The target is an anti-sigma factor antagonist from Actinomycetes.

Target sequence: MGLWVGSEVFNGWRVVAVVGELDFDTVPMLATRLEEDVTGGWAVLDLGGVTFMTSAGLALLLEWHRRLAEKGGALRIAAPQAQVLRLFALADVVHVLDVRGTTQEACG

Starting antibody Fv, numbered sequentially along each chain: VH: QVQLQESGPGLVKPSETLSLTCTVSGFSVSDYDLHWVRQAPGKGLEWLGVIYPGGSTYYNTPFTSRLTISVDTSKNQFSLKLSSVTAADTAVYYCARQGTRYFDHWGQGTLVTVSS VL: EIVLTQSPDFQSVTPKEKVTITCRASQSIGNSLHWYQQKPDQSPKLLIKHGDELQSGIPSRFSGSGSGTDFTLTINSLEAEDAATYYCQQQASYPFTFGQGTKLEIK

Folding the sequences together gives this model.
Amino acid sequence: MGLWVGSEVFNGWRVVAVVGELDFDTVPMLATRLEEDVTGGWAVLDLGGVTFMTSAGLALLLEWHRRLAEKGGALRIAAPQAQVLRLFALADVVHVLDVRGTTQEACG
Amino acid sequence: QVQLQESGPGLVKPSETLSLTCTVSGFSVSDYDLHWVRQAPGKGLEWLGVIYPGGSTYYNTPFTSRLTISVDTSKNQFSLKLSSVTAADTAVYYCARQGTRYFDHWGQGTLVTVSS
Amino acid sequence: EIVLTQSPDFQSVTPKEKVTITCRASQSIGNSLHWYQQKPDQSPKLLIKHGDELQSGIPSRFSGSGSGTDFTLTINSLEAEDAATYYCQQQASYPFTFGQGTKLEIK
């Protein structure tokens, strides 16, 4: 089971799309793409293709949230599936991560 | 307007290197994942590989030893080189842009024939 | 790698009829399945993305359904201009792969 990461720019936001399972074994691929592709302060992670996420994946999201906030920008999360939202709720980070229903809404 | 256009020699000799360029307009090559896909005459589509905004690449397994995808940001172009070609590499070659999780724009394609 | 098997390979169809094309993935791909139309000497044209989302500018007689392993492209009330080859494509994991194609001809 693989992970792939795609990237585009929409409405001034760097949109990074993630497809597959985010766990200890796959998180390094996303981390590498974020380091390479997110050079400005405004990014959206589109999680619409993420079927499963562990705490390793969540830790990476929180790190990038903090990093972009320190630059005066923002990280937004688009289209997480129900199981990923449940992880956010269990970790008590729903109020920390800026979650939007669609990528278009997240780039607004 | 978003446009992609393939260019390069239409005839390549066996054992030589196939070299193609995709010239894009309406967007920057540094903003999108950019792909090459080919289609042998009368056959289906075959994904070859991708180049990312940061310059890293990922190639389909059969091509890892022969394929190079590169980008020239100053010309807003990306390129394909396929070394040691044979008749099996005869195909229409397409460049494609990836939007969010799908290919949103394709070039018109260019036929490359590998023949003596 | 993920193999996509389309059915049928070929179909000759009367205008105004409903056409159904299936695509089966060798493993679950969620909704990461896209449908393309390709006419002779043209590049592929995206019809349906993410299994069931109609691409902007595509006529509403086209629709998609399915998730996981079994997907369907439907053309309601076929028109002569719909004669083409149709491909499904997965973007769930590398390498990205295409089905073998379904050629539609008009009787």

All structures and outcomes here come from a predictive model, and real binding may differ.

Round 1 makes VH Y52F, removing the hydroxyl from a CDR-H2 tyrosine that lies against target Arg33. The variant ranks far worse than the starting design, which remains the baseline. The model can no longer place the antibody with confidence. The hydroxyl seems to matter, although the starting contacts show no hydrogen bond to explain why.

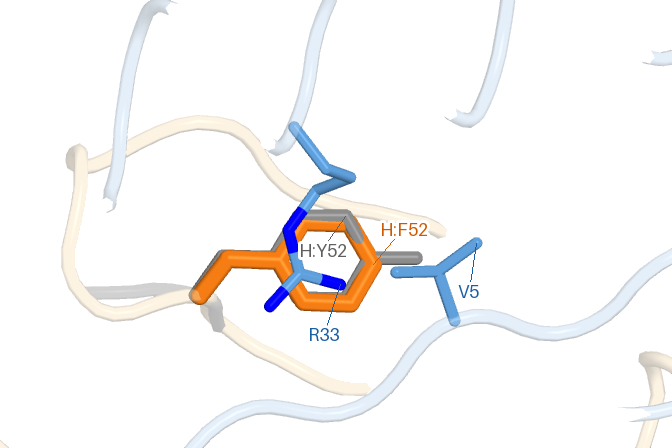
VH Y52F near target Val5 and Arg33, with the old side chain in gray, the new one in orange and target residues in blue. Throughout, dashed lines are the polar contacts of just the one model drawn; the text counts only contacts that most of the models share.

Round 2 tries VH R101Q in CDR-H3, where the arginine stretches across target Ala17, Val19 and Gly48. The ranking is essentially unchanged, and the arginine stays. Glutamine contacts target Trp4 and Ala17, while VH Gly54 gains a backbone hydrogen bond to target Asp37 and VH Thr100 loses a hydrogen bond to target Glu8. The gains and losses plausibly cancel.

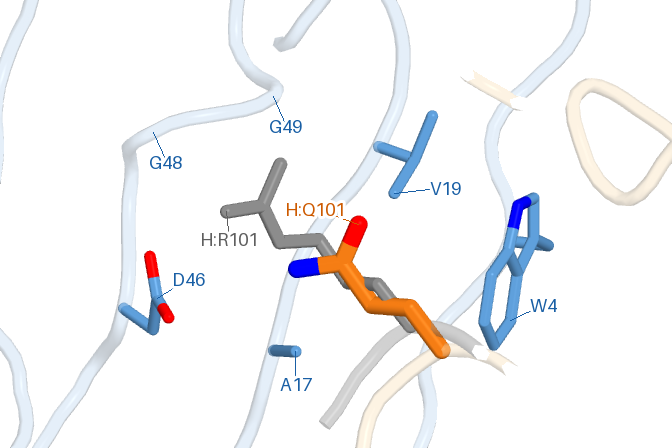
VH R101Q among target Trp4, Ala17, Val19, Asp46 and Gly48.

Round 3 pairs VH Y52K, at the contact with target Arg33, with VL A92P, where the alanine grazes target Gly2, Trp4 and Val19. The pair comes out far behind in the prediction and is dropped. No reliable pose emerges. Lysine could repel the target arginine, or proline could distort CDR-L3, but the effects cannot be separated.

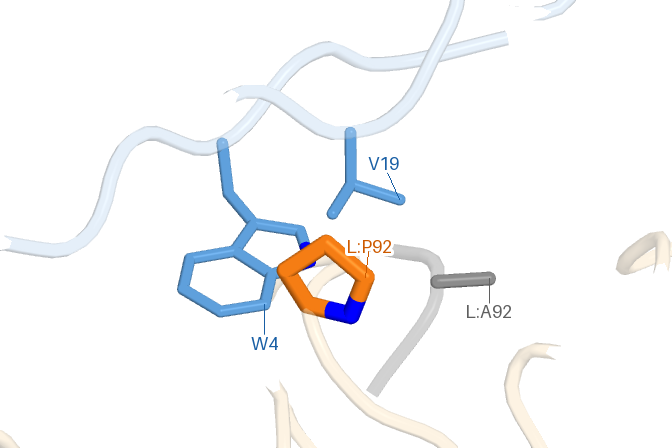
VL A92P, with the variant laid onto the earlier design's pose, beside target Trp4 and Val19.

In round 4, VH Y52Q replaces the same tyrosine against target Arg33, and VL S32W enlarges a CDR-L1 serine that just reaches target Val19. This is computed to be strongly unfavorable, so neither is kept. The antibody's placement becomes uncertain, leaving no contacts from which to apportion blame.

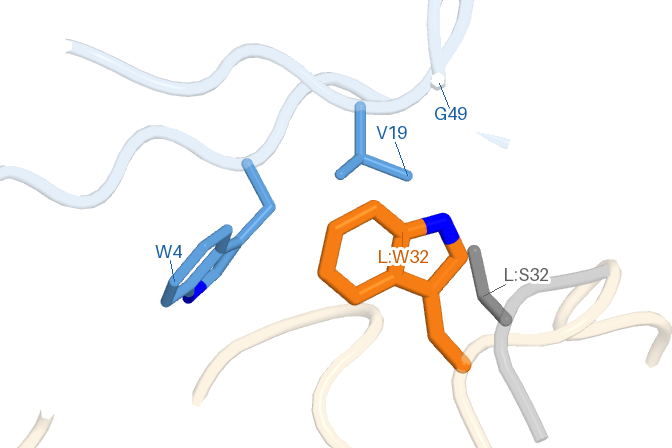
VL S32W with target Trp4, Val19 and Gly49.

Round 5 lengthens a CDR-H1 acid with VH D33E. The aspartate rests on target Gly6, hydrogen bonds to the backbone of target Ser7 through both main chain and side chain, and forms a salt bridge with target Arg33. The modelled interface deteriorates sharply, and the aspartate stays. The variant has no dependable pose despite keeping the charge, which suggests that this network needs an exact reach.

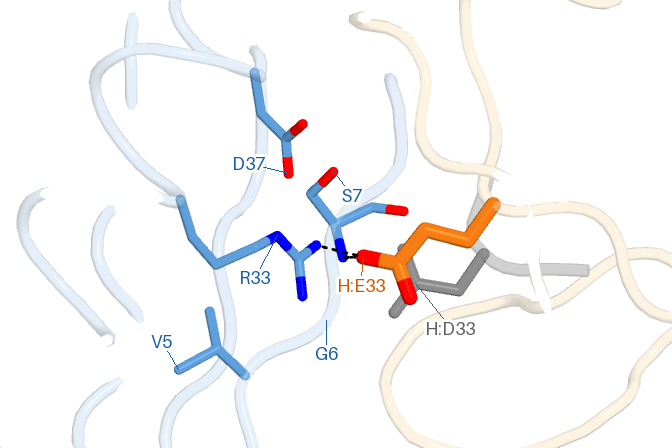
VH D33E beside target Gly6, Ser7, Arg33 and Asp37.

Round 6 combines VH D31Y and VL Y94V. VH Asp31 touches target Val9, makes backbone hydrogen bonds with it and with target Arg14, and pairs with that arginine's charge; VL Tyr94 leans on target Trp4. The combination ranks far worse and is discarded. The model finds no convincing arrangement, perhaps because a salt bridge and an aromatic contact are removed together.

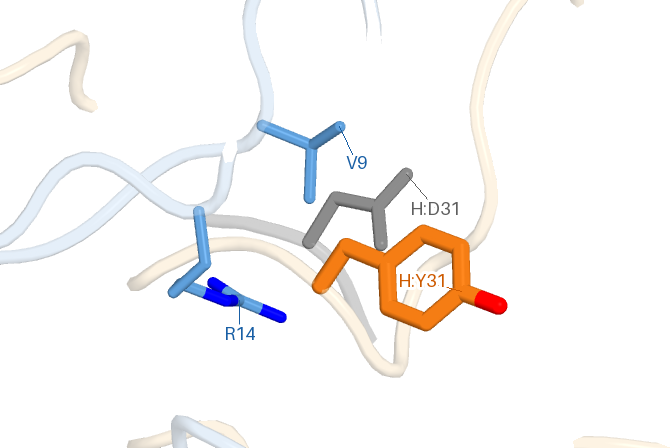
VH D31Y with target Val9 and Arg14.

Round 7 makes VH Y52S, taking away the ring that lies on target Arg33. The modelled interface improves, and this becomes the baseline. Serine only brushes target Arg33 and Glu36, while VL Ala92 gains a backbone hydrogen bond to target Trp4. Less bulk may let the antibody seat differently. Serine also retains a hydroxyl, which phenylalanine, lysine and glutamine lack, though its role is only an inference.

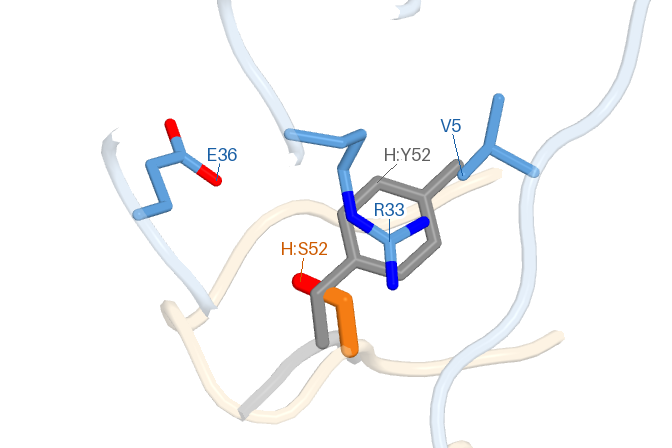
VH Y52S near target Val5, Arg33 and Glu36.

Round 8 introduces VH S30T at a serine in marginal contact with target Arg14. It comes out level with the baseline and is not adopted. The threonine's backbone hydrogen bonds to that arginine, but VH Thr100 loses contact with target Asp46, apparently an even trade.

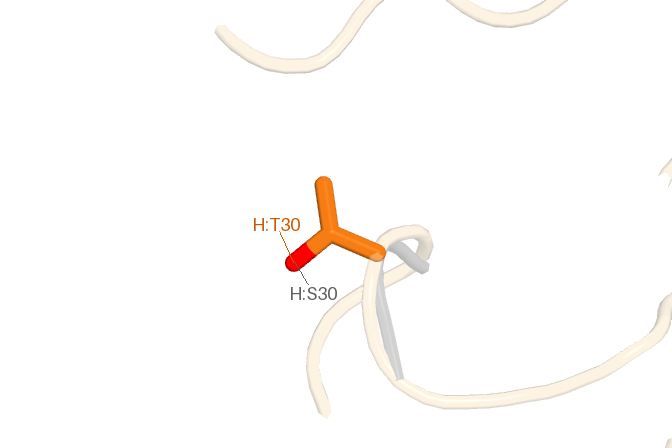
VH S30T, with no target residue close enough to be drawn.

Round 9 tests VL F96W, where the CDR-L3 phenylalanine sits against target Trp4. The mutation is computed to be highly unfavorable and is rejected. The complex is no longer confidently predicted, possibly because the larger indole does not fit beside the target's own tryptophan.

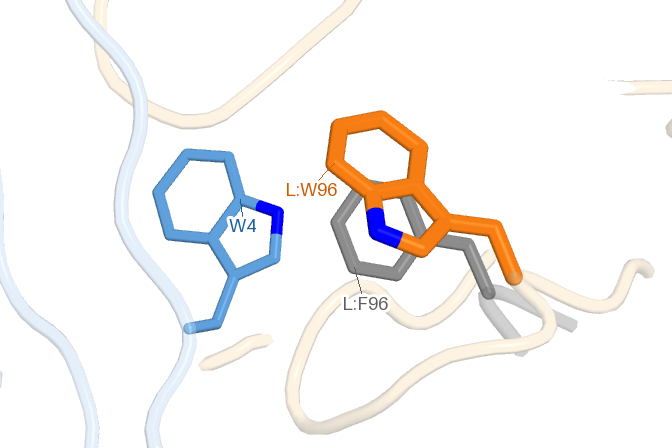
VL F96W next to target Trp4.

In round 10, VH Y32P replaces a CDR-H1 tyrosine that contacts target Glu8 and hydrogen bonds to the backbone of target Val9. Proline comes out ahead in the prediction and joins VH Y52S in the baseline. It keeps the glutamate contact but gives up the hydrogen bond. VH Arg101 now reaches target Gly49, VL Asn31 bonds to the backbone of target Gly48, and VL Tyr94 hydrogen bonds to target Trp4 in place of the VL Gln91 and Ala92 backbones. Proline may hold CDR-H1 in a shape that seats the other loops better.

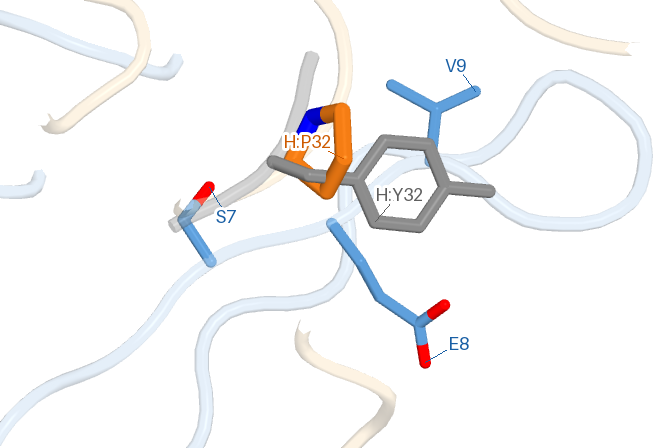
VH Y32P along target Ser7, Glu8 and Val9.

Round 11 makes VH R101I. In this baseline the arginine covers target Ala17, Val19, Gly48 and Gly49 and forms a salt bridge with target Asp46. Isoleucine ranks far worse and is not kept. It touches only target Trp4 and Ala17, and hydrogen bonds from VH Asp33 to target Ser7 and from VH Thr100 to target Glu8 are lost. Since glutamine is tolerated in the starting design, a flexible chain with a polar tip may matter more than charge alone.

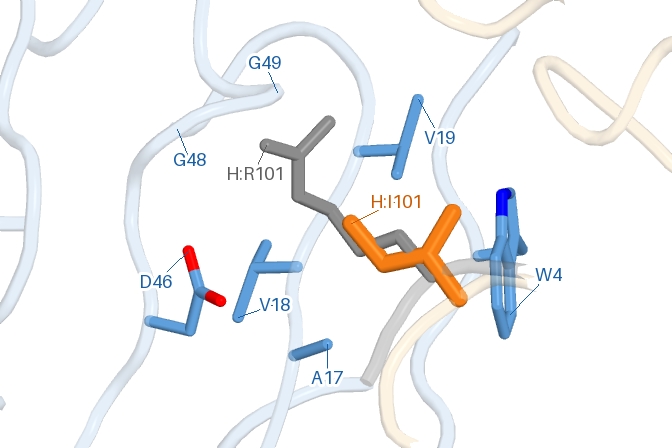
VH R101I among target Trp4, Ala17, Val19, Asp46, Gly48 and Gly49.

Round 12 moves next door with VH T100Y. The threonine hydrogen bonds to target Glu8 through backbone and side chain, and touches target Asp46. The modelled interface deteriorates markedly, so threonine remains. Tyrosine keeps the backbone bond and lies against target Glu8, Val15 and Thr103, but the side-chain bond goes, as does the link from VL Asn31 to target Gly48. The ring probably nudges neighboring loops out of position.

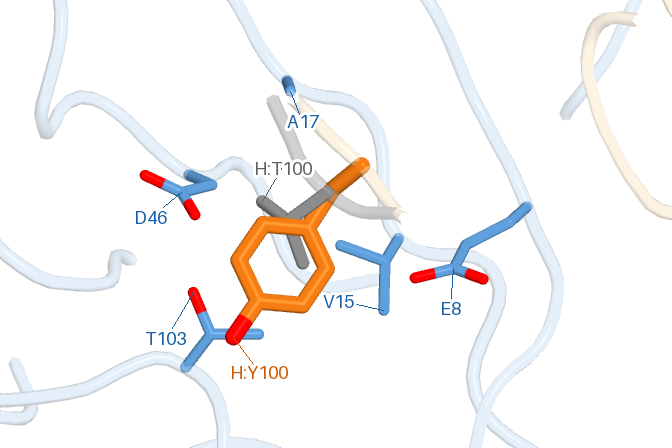
VH T100Y with target Glu8, Val15, Asp46 and Thr103.

Round 13 uses VH D104Q to neutralize a CDR-H3 aspartate close to the like charge of target Glu8. The change is computed to be unfavorable, and the baseline stands. Glutamine makes no consistent target contact. VH Arg97 gains a salt bridge to target Glu8, and VH Arg101 exchanges target Gly49 for Trp4. These contacts do not readily explain why relieving an apparent repulsion carries a cost.

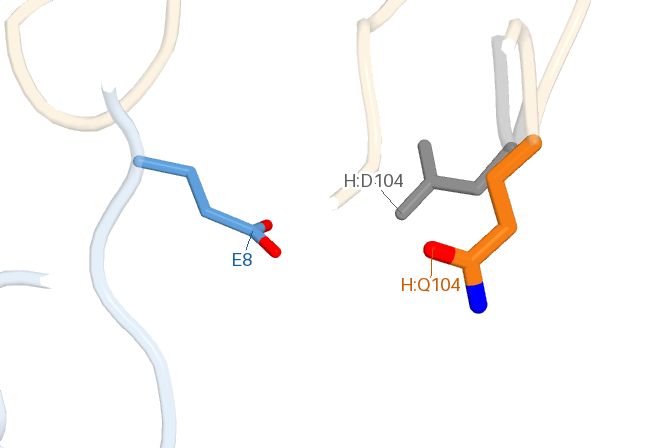
VH D104Q beside target Glu8.

Round 14 tests VH D31Y alone. Here the aspartate touches target Val9 and makes a backbone hydrogen bond to target Arg14. Tyrosine comes out well behind, a large loss, and is set aside. Both contacts survive, so they offer no explanation; the loss of negative charge near the target arginine is one possibility.

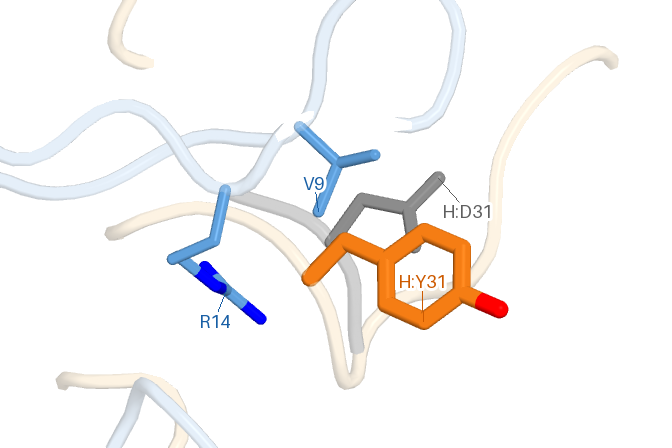
VH D31Y near target Val9 and Arg14.

Round 15 tries VH D31S at the same contact with target Val9 and Arg14. Serine ranks worse, and aspartate is retained. Again both contacts persist, although VH Pro53 slips off target Ser7. Together, the two substitutions suggest that the acid is useful and that bulk adds a further penalty.

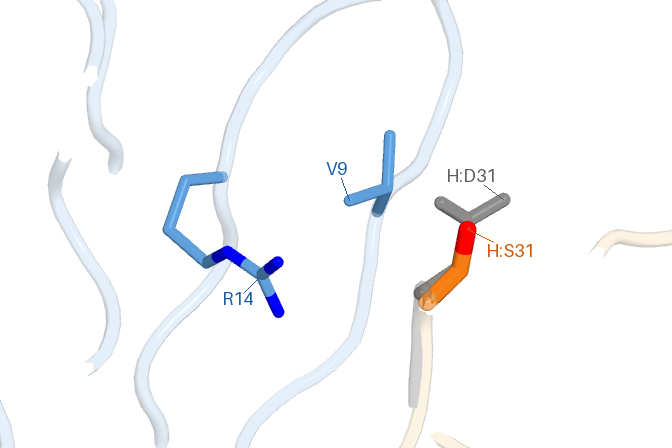
VH D31S near target Val9 and Arg14.

Round 16 combines the reversion VH P32Y, at the proline touching target Glu8, with VH Q98M, at a CDR-H3 glutamine against target Trp4. The modelled interface deteriorates greatly, and both are dropped. Each new residue keeps its predecessor's partner, and VH Asp31 gains a backbone bond with target Val9. However, VH Asp33 loses its side-chain bond to target Ser7, and VH Arg101 leaves target Val19. Removing the proline probably contributes, given round 10, but methionine's share is unknown.

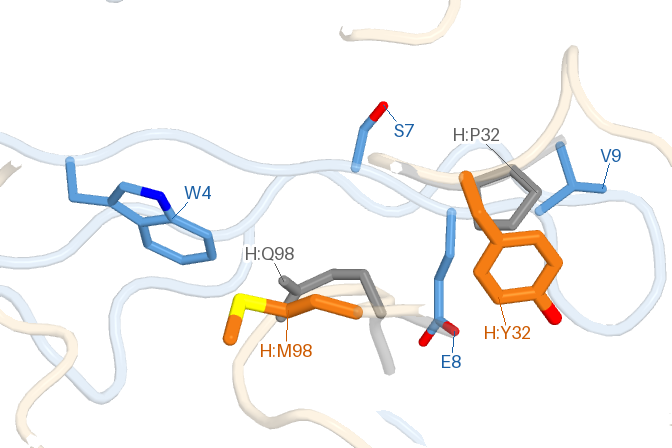
VH P32Y and VH Q98M with target Trp4, Ser7, Glu8 and Val9.

Round 17 pairs VH Q98M, again at the contact with target Trp4, with VL S32W, at the serine skimming target Val19. The result is computed to be about neutral, and the baseline is unchanged. The new tryptophan spreads over target Trp4, Val19 and Gly49, while methionine makes no lasting contact. Hydrogen bonds from VH Asp33 to target Ser7 and from VH Thr100 to target Glu8 disappear, so added packing may simply offset lost polar contacts.

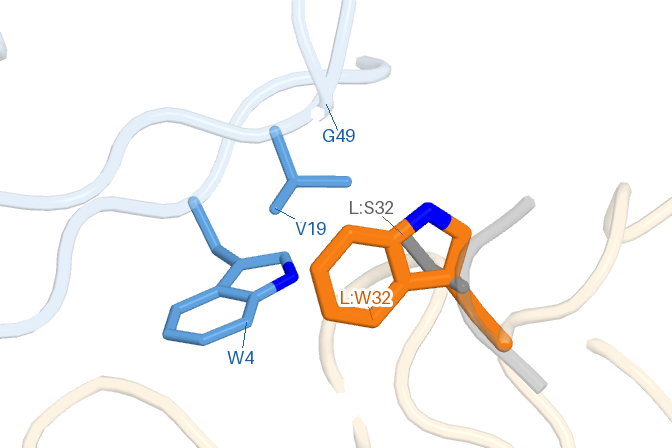
VL S32W beside target Trp4, Val19 and Gly49.

Round 18 makes VH S52T and VH G54Y in CDR-H2, where the serine lightly touches target Arg33 and the glycine just reaches target Asp37. The pair ranks better and becomes the baseline. VH Thr52 now rests against target Arg33, VH Tyr54 against target Glu36, and VH Pro53 against target Asp37. Fuller coverage of this helix seems to outweigh bringing VH Asp33 near the like charge of target Asp37, though neither mutation can be credited alone.

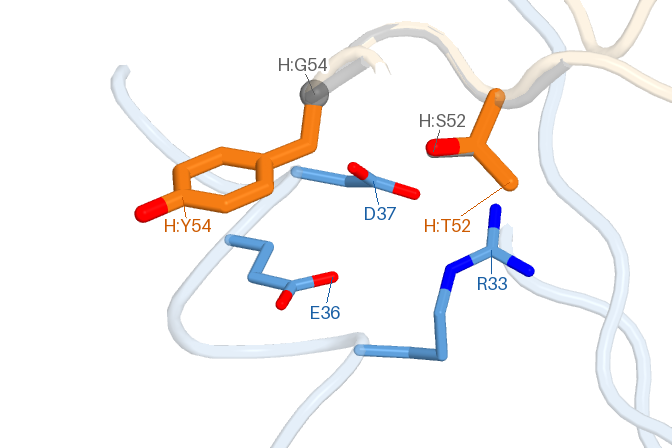
VH S52T and VH G54Y with target Arg33, Glu36 and Asp37.

The best design overall therefore carries VH Y32P, Y52T (by way of serine) and G54Y, with VL unchanged. It ranks far better than the start, and its interface is confidently predicted.

Final sequence: VH: QVQLQESGPGLVKPSETLSLTCTVSGFSVSDPDLHWVRQAPGKGLEWLGVITPYGSTYYNTPFTSRLTISVDTSKNQFSLKLSSVTAADTAVYYCARQGTRYFDHWGQGTLVTVSS VL: EIVLTQSPDFQSVTPKEKVTITCRASQSIGNSLHWYQQKPDQSPKLLIKHGDELQSGIPSRFSGSGSGTDFTLTINSLEAEDAATYYCQQQASYPFTFGQGTKLEIK

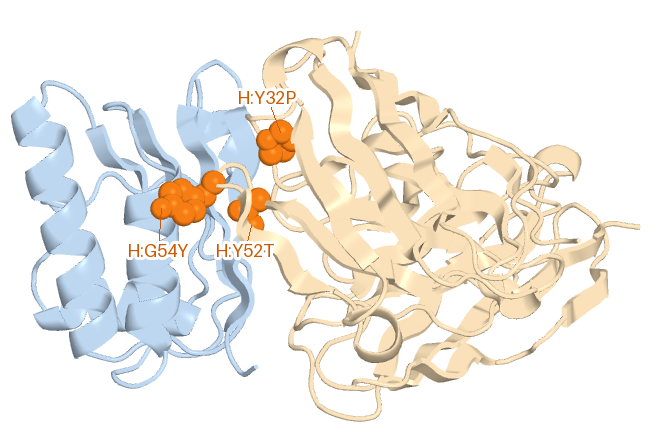
The whole final complex, with the target in pale blue, the binder in pale orange and the side chains that differ from the start as orange spheres.

The predictions favor a binder that fits the target strand from Gly6 to Val9 precisely. That means proline at VH 32, aspartate at VH 33 to link target Ser7 and Arg33, aspartate at VH 31 near target Arg14, and a small hydrogen-bonding threonine at VH 100 for target Glu8. VH 101 suits a long, polar-tipped side chain, with arginine spanning target Ala17, Val19, Asp46, Gly48 and Gly49. Target Trp4 is held by VH Gln98 and the rings of VL Tyr94 and Phe96. Against the target helix, the model prefers a small hydroxyl-bearing residue at VH 52, with the best result from threonine there together with tyrosine at VH 54.

The predictions argue against extra length at VH 33, larger aromatics at VH 31, VH 100 or VL 96, phenylalanine at VH 52, isoleucine at VH 101, and glutamine in place of VH Asp104. They favor added packing where it leaves the hydrogen bonds to target Ser7 and Glu8 intact.